Shaping a nanobody against a DUF1398 family protein

A tyrosine on one of the target's strands was the landmark of this site, with residues from every CDR loop of the starting nanobody resting against it. The target was a DUF1398 family protein from Bacillaceae, possibly just one domain of it. All structures and outcomes here came from computation, and none was measured in an experiment.

Target sequence: MLDELSQRGINEYEIEVATGQATYKGVYKEFKTDSQVNLVVSDNFNRKKVLAAIANISLPFLAFLQEIAEAGIVSYRVLIQEKKVLYLGARGEEIEEQLKI

Starting nanobody: QVQLQESGGGLVQAGGSLRLSCAASGGDFSLLSMAWFRQAPGKAREFAAGIEPFGGYTDYEDSVKGRFTISRDNAKNTMYLQMNSLKPEDTAVYYCAASRIPLLRFLRHRENYQYWGKGTQVTVSS

Backbone model:
Amino acid sequence: MLDELSQRGINEYEIEVATGQATYKGVYKEFKTDSQVNLVVSDNFNRKKVLAAIANISLPFLAFLQEIAEAGIVSYRVLIQEKKVLYLGARGEEIEEQLKI
Amino acid sequence: QVQLQESGGGLVQAGGSLRLSCAASGGDFSLLSMAWFRQAPGKAREFAAGIEPFGGYTDYEDSVKGRFTISRDNAKNTMYLQMNSLKPEDTAVYYCAASRIPLLRFLRHRENYQYWGKGTQVTVSS
């Protein structure tokens, strides 16, 4: 029962870009991963640089985090059911990516 | 330290089925991104299927899509690969891999996985 609820309960997660730490939010529980890195997020939001990082399918995960940190992204949310990613800058800037899966 | 052990490989005729298991220990299984990679003789290890933590998102290499199903049972700390309609070109050593990063579209990148099993042989005869 508890495992079934856990398996069914996760509908989104958020990545803190500076640390790579994920927070999974389900119906009944939150789960956090360990910090993976210690990146500096730029004060300057750069929409073109974010879009370029998204388009570069060859980037491994940590290289991707570095690129969007340099572009001023503080976090992103993955909406699993909707197959979307929402990237957030420090002043409320937002970029939406529709996943092709 | 996460440790992974594959099982369920073997010899099967073309058109047959196998179910691979990957038992994990030494970590919080529910938070692992996991995948199956395979290595045919003389070839590089390549992505076959991957699954996000908690089983919310899966991805498949095109040649196995519709025939293979990845799943996980978090209560048993085990990931599975159901392989149906097997072909001789599916012959390979199959490796279980895990990462503590939620990988999503990065599930396919071998570089993102820190933990690996020793592999289980799957042989599909014609």

That tyrosine was the target's Tyr24. Around it, the nanobody's CDR1 and CDR2 met a largely hydrophobic surface, while CDR3 reached across the strands to the target's helical Phe61 and Phe64 and the loop before them. Numbering runs sequentially along each chain and follows no antibody scheme. Each mutant was made from the running best, initially the starting nanobody, and compared with it.

The first mutation was Phe106 to Tyr in CDR3, where the phenylalanine lay against the target's Pro60, Phe61 and Phe64. The predicted outcome for binding was no change. Tyrosine kept both aromatic partners and traded Pro60 for Leu59, while the binder's Arg105 lost its hydrogen bond to the target's Tyr87. The added hydroxyl apparently contributed little.

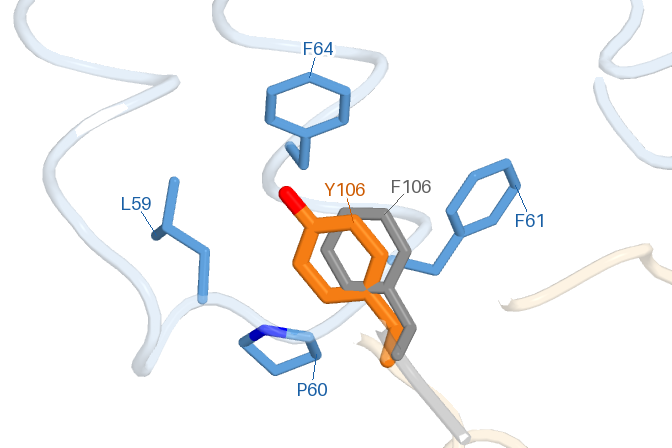
Phe106 to Tyr beside the target's Leu59, Pro60, Phe61 and Phe64, with the old side chain gray, the new one orange and target residues blue. Throughout, dashed lines are the polar contacts of just the one model drawn; some don't hold up in repeat predictions, and the text doesn't count them.

Pro53 in CDR2 rested on the target's Tyr24. Were the binder to take on Pro53 to Arg, the predicted result would be a loss of binding. This mutant had no reliable modelled pose, so its contacts could not be read. A long, charged side chain may have been hard to accommodate here.

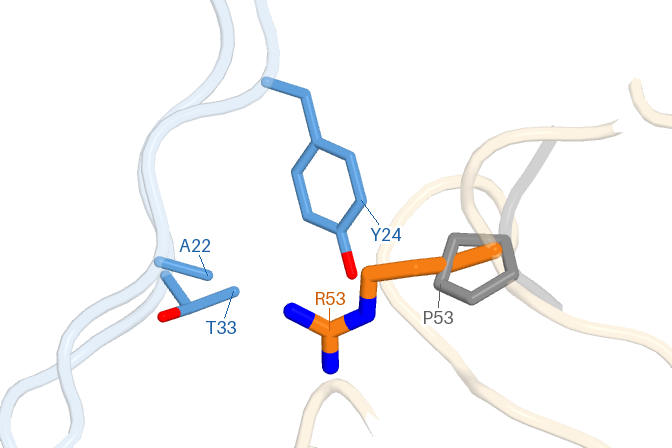
Pro53 to Arg, laid onto the earlier design's pose, near the target's Ala22, Tyr24 and Thr33.

Leu104 to Asn replaced a CDR3 side chain that packed against the target's Val78 and Leu99. In the prediction, it came out level with the running best. Asparagine hydrogen-bonded to the target's Tyr13, and the binder's Arg105 gained packing and a backbone hydrogen bond at the target's Ile54. These new contacts may have offset the lost hydrophobic ones.

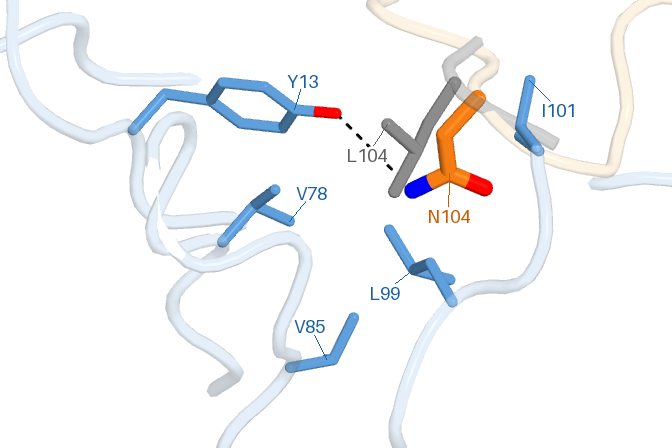
Leu104 to Asn among the target's Tyr13, Val78, Val85 and Leu99.

Next came Pro53 to Val, again replacing the proline that sat on the target's Tyr24. The computed outcome was no change in binding. Valine only grazed the target's Tyr13 and Tyr24, suggesting that the proline's packing had been worth little.

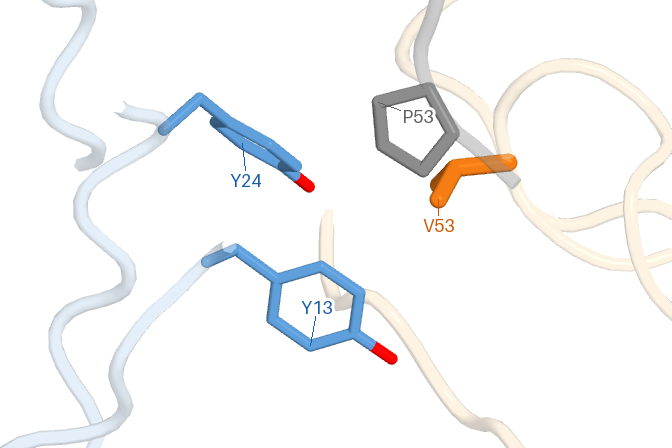
Pro53 to Val beside the target's Tyr13 and Tyr24.

Arg100 in CDR3 just brushed the target's Thr33, Asp34 and Gln36. With Arg100 to Thr, the binder was expected to bind about as before. Threonine stayed in faint contact with Thr33 and Gln36, so one peripheral side chain had seemingly replaced another.

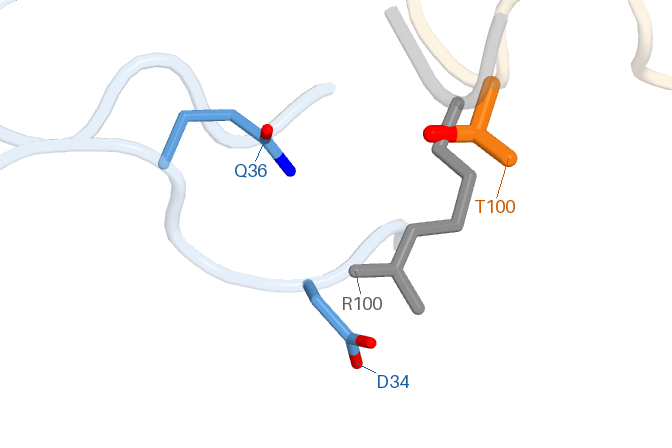
Arg100 to Thr near the target's Asp34 and Gln36.

Arg105 to Leu removed a CDR3 residue that made a salt bridge with the target's Glu97 and a hydrogen bond to its Tyr87. This mutant was predicted to finish even with the running best. Leucine packed on the target's Leu99, the binder's Phe106 picked up the target's Leu59, and the binder's His109 bonded to the target backbone at Ser58. Exposed salt bridges often gain little over contact with water, which might explain why this one was replaceable.

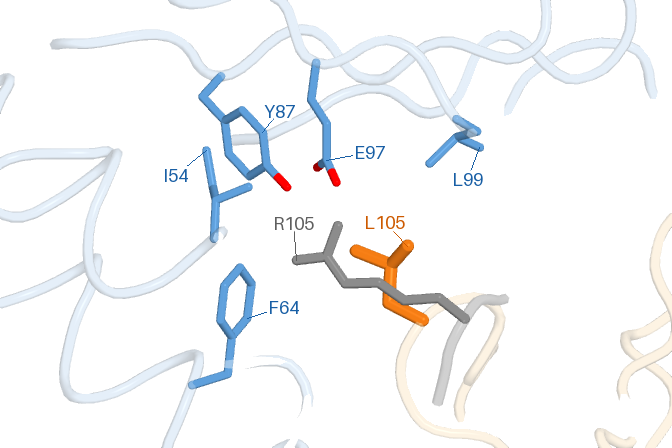
Arg105 to Leu, with the target's Ile54, Phe64, Tyr87, Glu97 and Leu99.

Phe106 to Arg returned to the ring lying against the target's Pro60, Phe61 and Phe64. The predicted outcome for binding was an improvement, and this mutant became the running best. Arginine still packed on Phe64 and also hydrogen-bonded to the target backbone at Ala53, Asn56 and Leu59. The binder's Arg105 exchanged its bond to the target's Tyr87 for one to the Ile54 backbone, and settled against Leu99.

A helix ending in a loop tends to expose backbone carbonyls, and arginine can donate hydrogen bonds to several at once while its stem lies on an aromatic ring. That was the likely advantage over phenylalanine and tyrosine, which had only packed there.

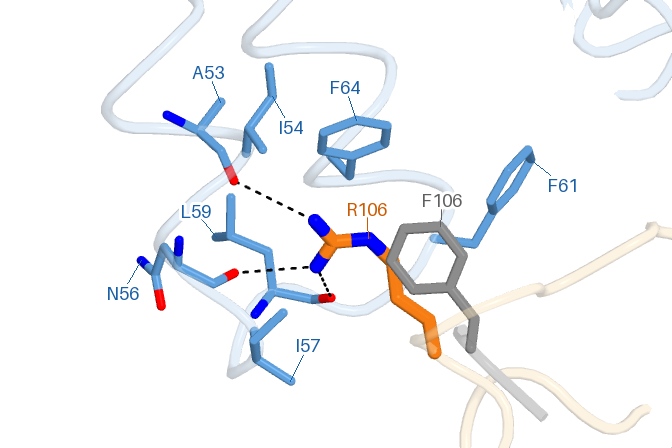
Phe106 to Arg, with the target's Ala53, Ile54, Asn56, Leu59, Phe61 and Phe64.

With Arg106 in place, the next mutation was Ile101 to Thr, at a CDR3 position packed against the target's Gln36 and Phe61. The modelled result was no change in binding. Threonine stayed on Phe61 and hydrogen-bonded to Gln36, and the binder's His109 gained a bond to the target's Ser58 backbone. Both side chains are beta-branched, and this half-polar spot seemed to accept either.

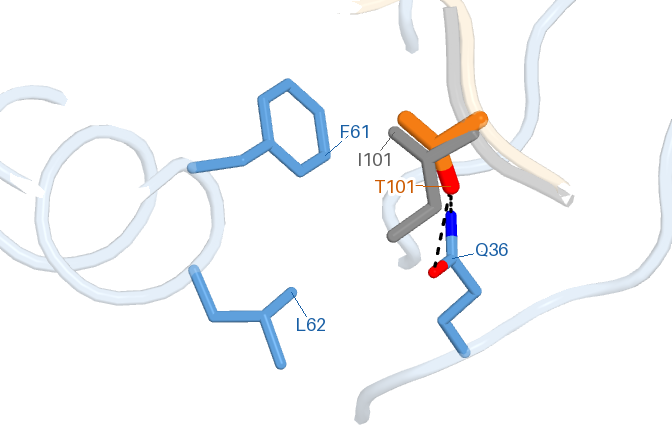
Ile101 to Thr beside the target's Gln36, Phe61 and Leu62.

Arg105 to Gly stripped away a side chain that now bonded to the target's Ile54 backbone, lay on Glu97 and Leu99, and kept its salt bridge to Glu97. It was computed to come out level with the running best. Glycine made no lasting contact, and the rest of the interface shifted. The binder's Phe54 gained the target's Tyr13 and Ile80, its Leu104 moved from Val78 to Tyr76, and its Pro102 left Ile15 and Ala22. As with leucine, the salt bridge appeared dispensable.

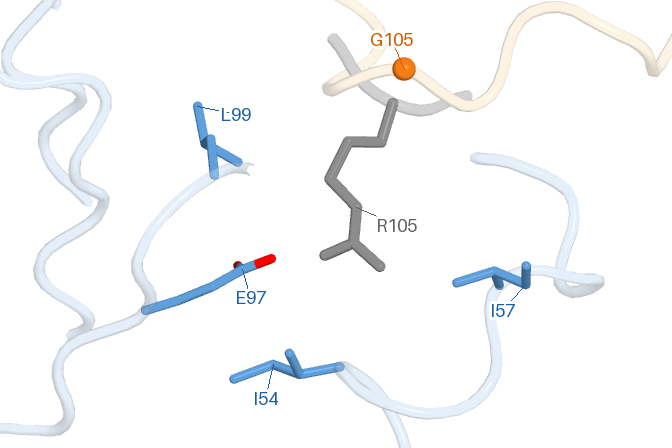
Arg105 to Gly, with the target's Ile54, Ile57, Glu97 and Leu99.

In CDR2, Phe54 to Ser replaced a ring nestled among the target's Leu5, Ile10, Tyr24 and Phe31. The predicted outcome was a decline in binding. Serine managed only a glancing contact with Leu5, and was probably too small and polar to cover this hydrophobic patch.

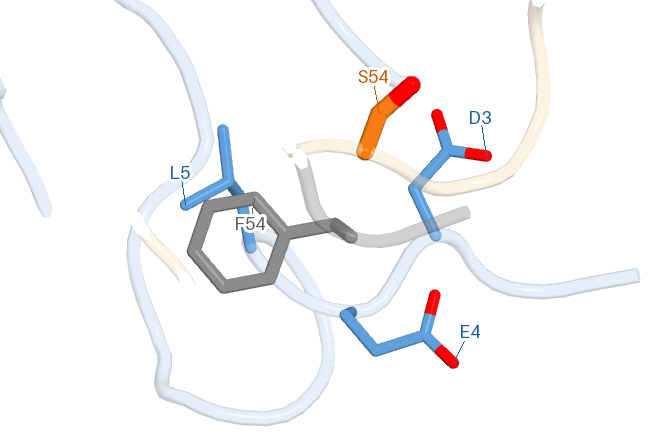
Phe54 to Ser, with the old binder laid onto the new pose, near the target's Asp3, Glu4 and Leu5.

The binder's Leu104 still lay against the target's Val78 and Leu99. Were it to take on Leu104 to Ser, the expected result would be weaker binding. Serine scarcely reached the target's Tyr13. Asparagine had also given up the packing but formed a hydrogen bond in return, whereas serine seemingly offered nothing comparable, although the two were tried in different backgrounds.

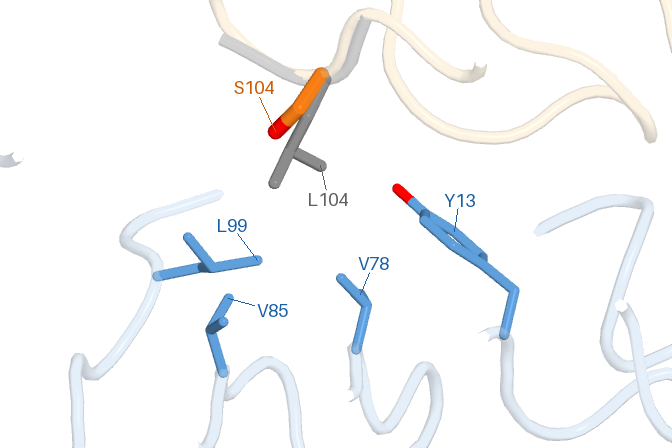
Leu104 to Ser among the target's Tyr13, Val78, Val85 and Leu99.

Arg100 to Phe took out an arginine that, in the running best, formed a salt bridge with the target's Asp34. The prediction placed this mutant behind the running best. Phenylalanine packed on the target's Thr33, its backbone bonded to Tyr24, and the binder's His109 bonded to the target's Ser58 backbone. However, the binder's Tyr57 lost the target's Ile101, and its Leu104 lost Val78. The bulky ring may have nudged the binder into a poorer fit.

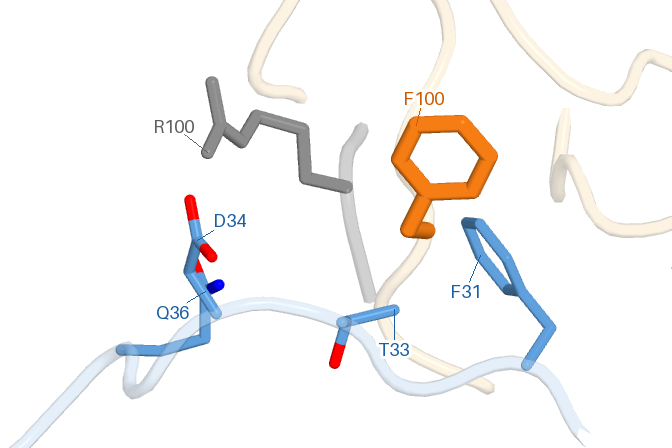
Arg100 to Phe, with the target's Phe31, Thr33, Asp34 and Gln36.

Arg100 to Glu reversed the charge of that same partner of the target's Asp34. The computed outcome for binding was an improvement, making this the running best. Glutamate itself only skimmed the target's Tyr24 and Thr33. Elsewhere, the binder's Phe54 gained the target's Tyr13 and Ile80, and its Leu104 traded Val78 for Phe64, while Arg105 and Arg106 lost their bonds to the target backbone at Ile54 and Asn56, respectively. These contacts did not clearly explain the gain, but the Asp34 salt bridge was evidently not needed.

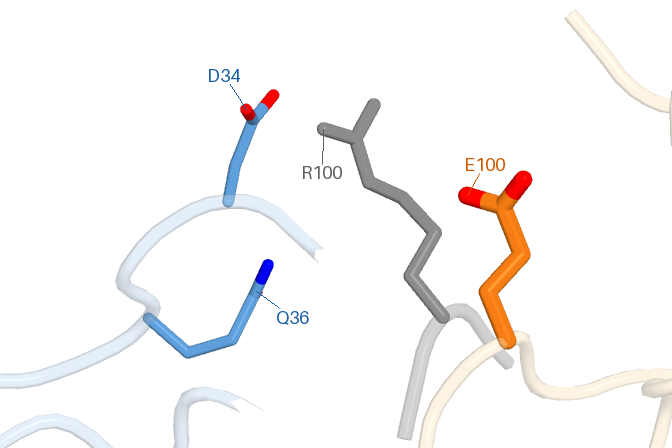
Arg100 to Glu near the target's Asp34 and Gln36.

In the design carrying Glu100 and Arg106, Phe54 packed against the target's Tyr13, Tyr24 and Ile80. With Phe54 to Val, the predicted result was no change in binding. Valine held on to Tyr13 and Ile80 and touched Leu5, though the binder's Pro102 came off the target's Tyr24. Set beside serine, this suggested that hydrophobic character mattered more than an aromatic ring.

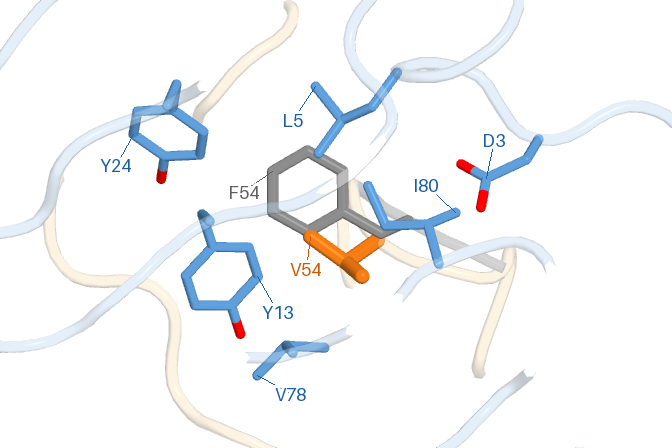
Phe54 to Val among the target's Leu5, Tyr13, Tyr24, Val78 and Ile80.

Pro53 to Gly changed a residue that by now had no stable contact with the target. It was predicted to come out ahead of the running best, and took its place. Glycine made no steady contact either, so contacts could not account for the result. Its backbone freedom may have let CDR2 settle more comfortably, something neither valine nor arginine would have offered.

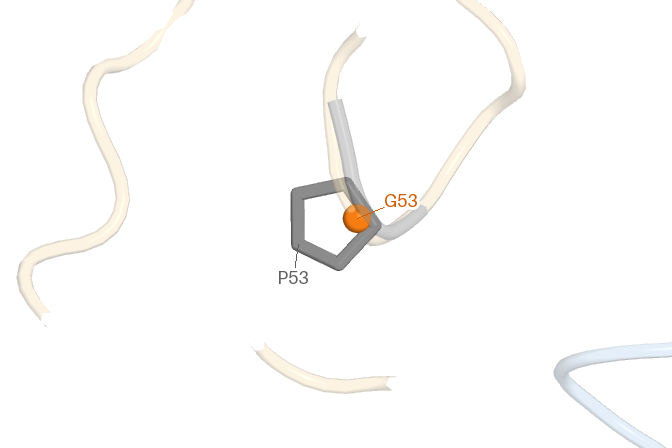
Pro53 to Gly, with no target residue close enough to be drawn.

With Gly53 carried forward, Phe54 to Arg replaced the ring packed on the target's Ile10, Tyr24 and Ile80. The predicted outcome for binding was a steep decline. Arginine kept Ile80 and bonded to the target backbone at Ser6, but lost Ile10 and Tyr24. Bringing a charge onto this hydrophobic patch probably cost much more than a hydrogen bond could repay.

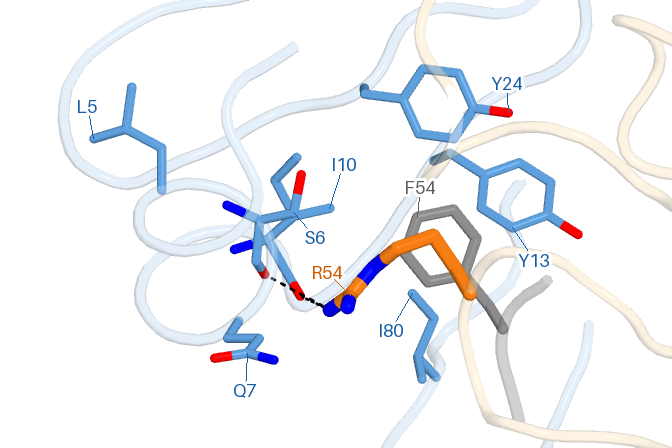
Phe54 to Arg, with the target's Ser6, Ile10, Tyr13, Tyr24 and Ile80.

The best design overall carried Phe106 to Arg, Arg100 to Glu and Pro53 to Gly. It was predicted to bind far better than the starting nanobody, with moderate confidence in the modelled interface.

Final nanobody: QVQLQESGGGLVQAGGSLRLSCAASGGDFSLLSMAWFRQAPGKAREFAAGIEGFGGYTDYEDSVKGRFTISRDNAKNTMYLQMNSLKPEDTAVYYCAASEIPLLRRLRHRENYQYWGKGTQVTVSS

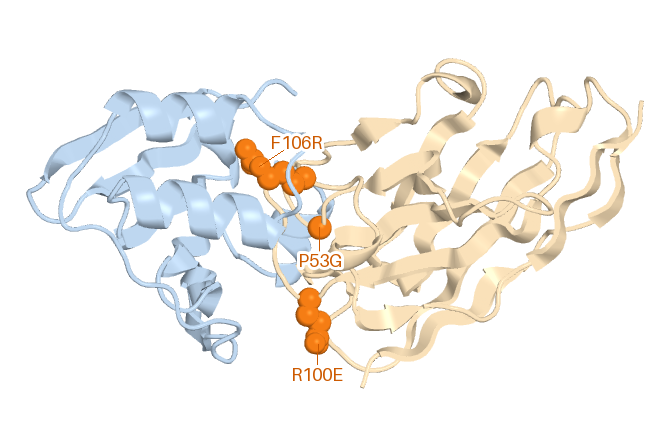
The whole final complex, with the target pale blue, the binder pale orange and the side chains that differ from the start shown as orange spheres.

For this target, the predictions favored hydrophobic cover over the strands and hydrogen-bond donors where the helix gave way to a loop. Binder position 54 needed a hydrophobic side chain, phenylalanine or valine, for the patch around the target's Ile10, Tyr24 and Ile80. Leu104 suited the surface formed by the target's Phe64, Tyr76, Val85 and Leu99, though a hydrogen-bonding asparagine had been tolerated. Position 106 did best as arginine, which in the final model bonded to the target backbone at Ala53 and Ile54 while packing on Ile57 and Phe64. The binder's Leu31, Pro102, Leu103, His109 and Asn112 also contributed contacts, but were never varied.

The predictions were permissive at binder positions 101 and 105, and preferred glycine at 53 and glutamate at 100 for less certain reasons. They argued against serine at 54 or 104, phenylalanine at 100, arginine at 53 and, most strongly, arginine at 54.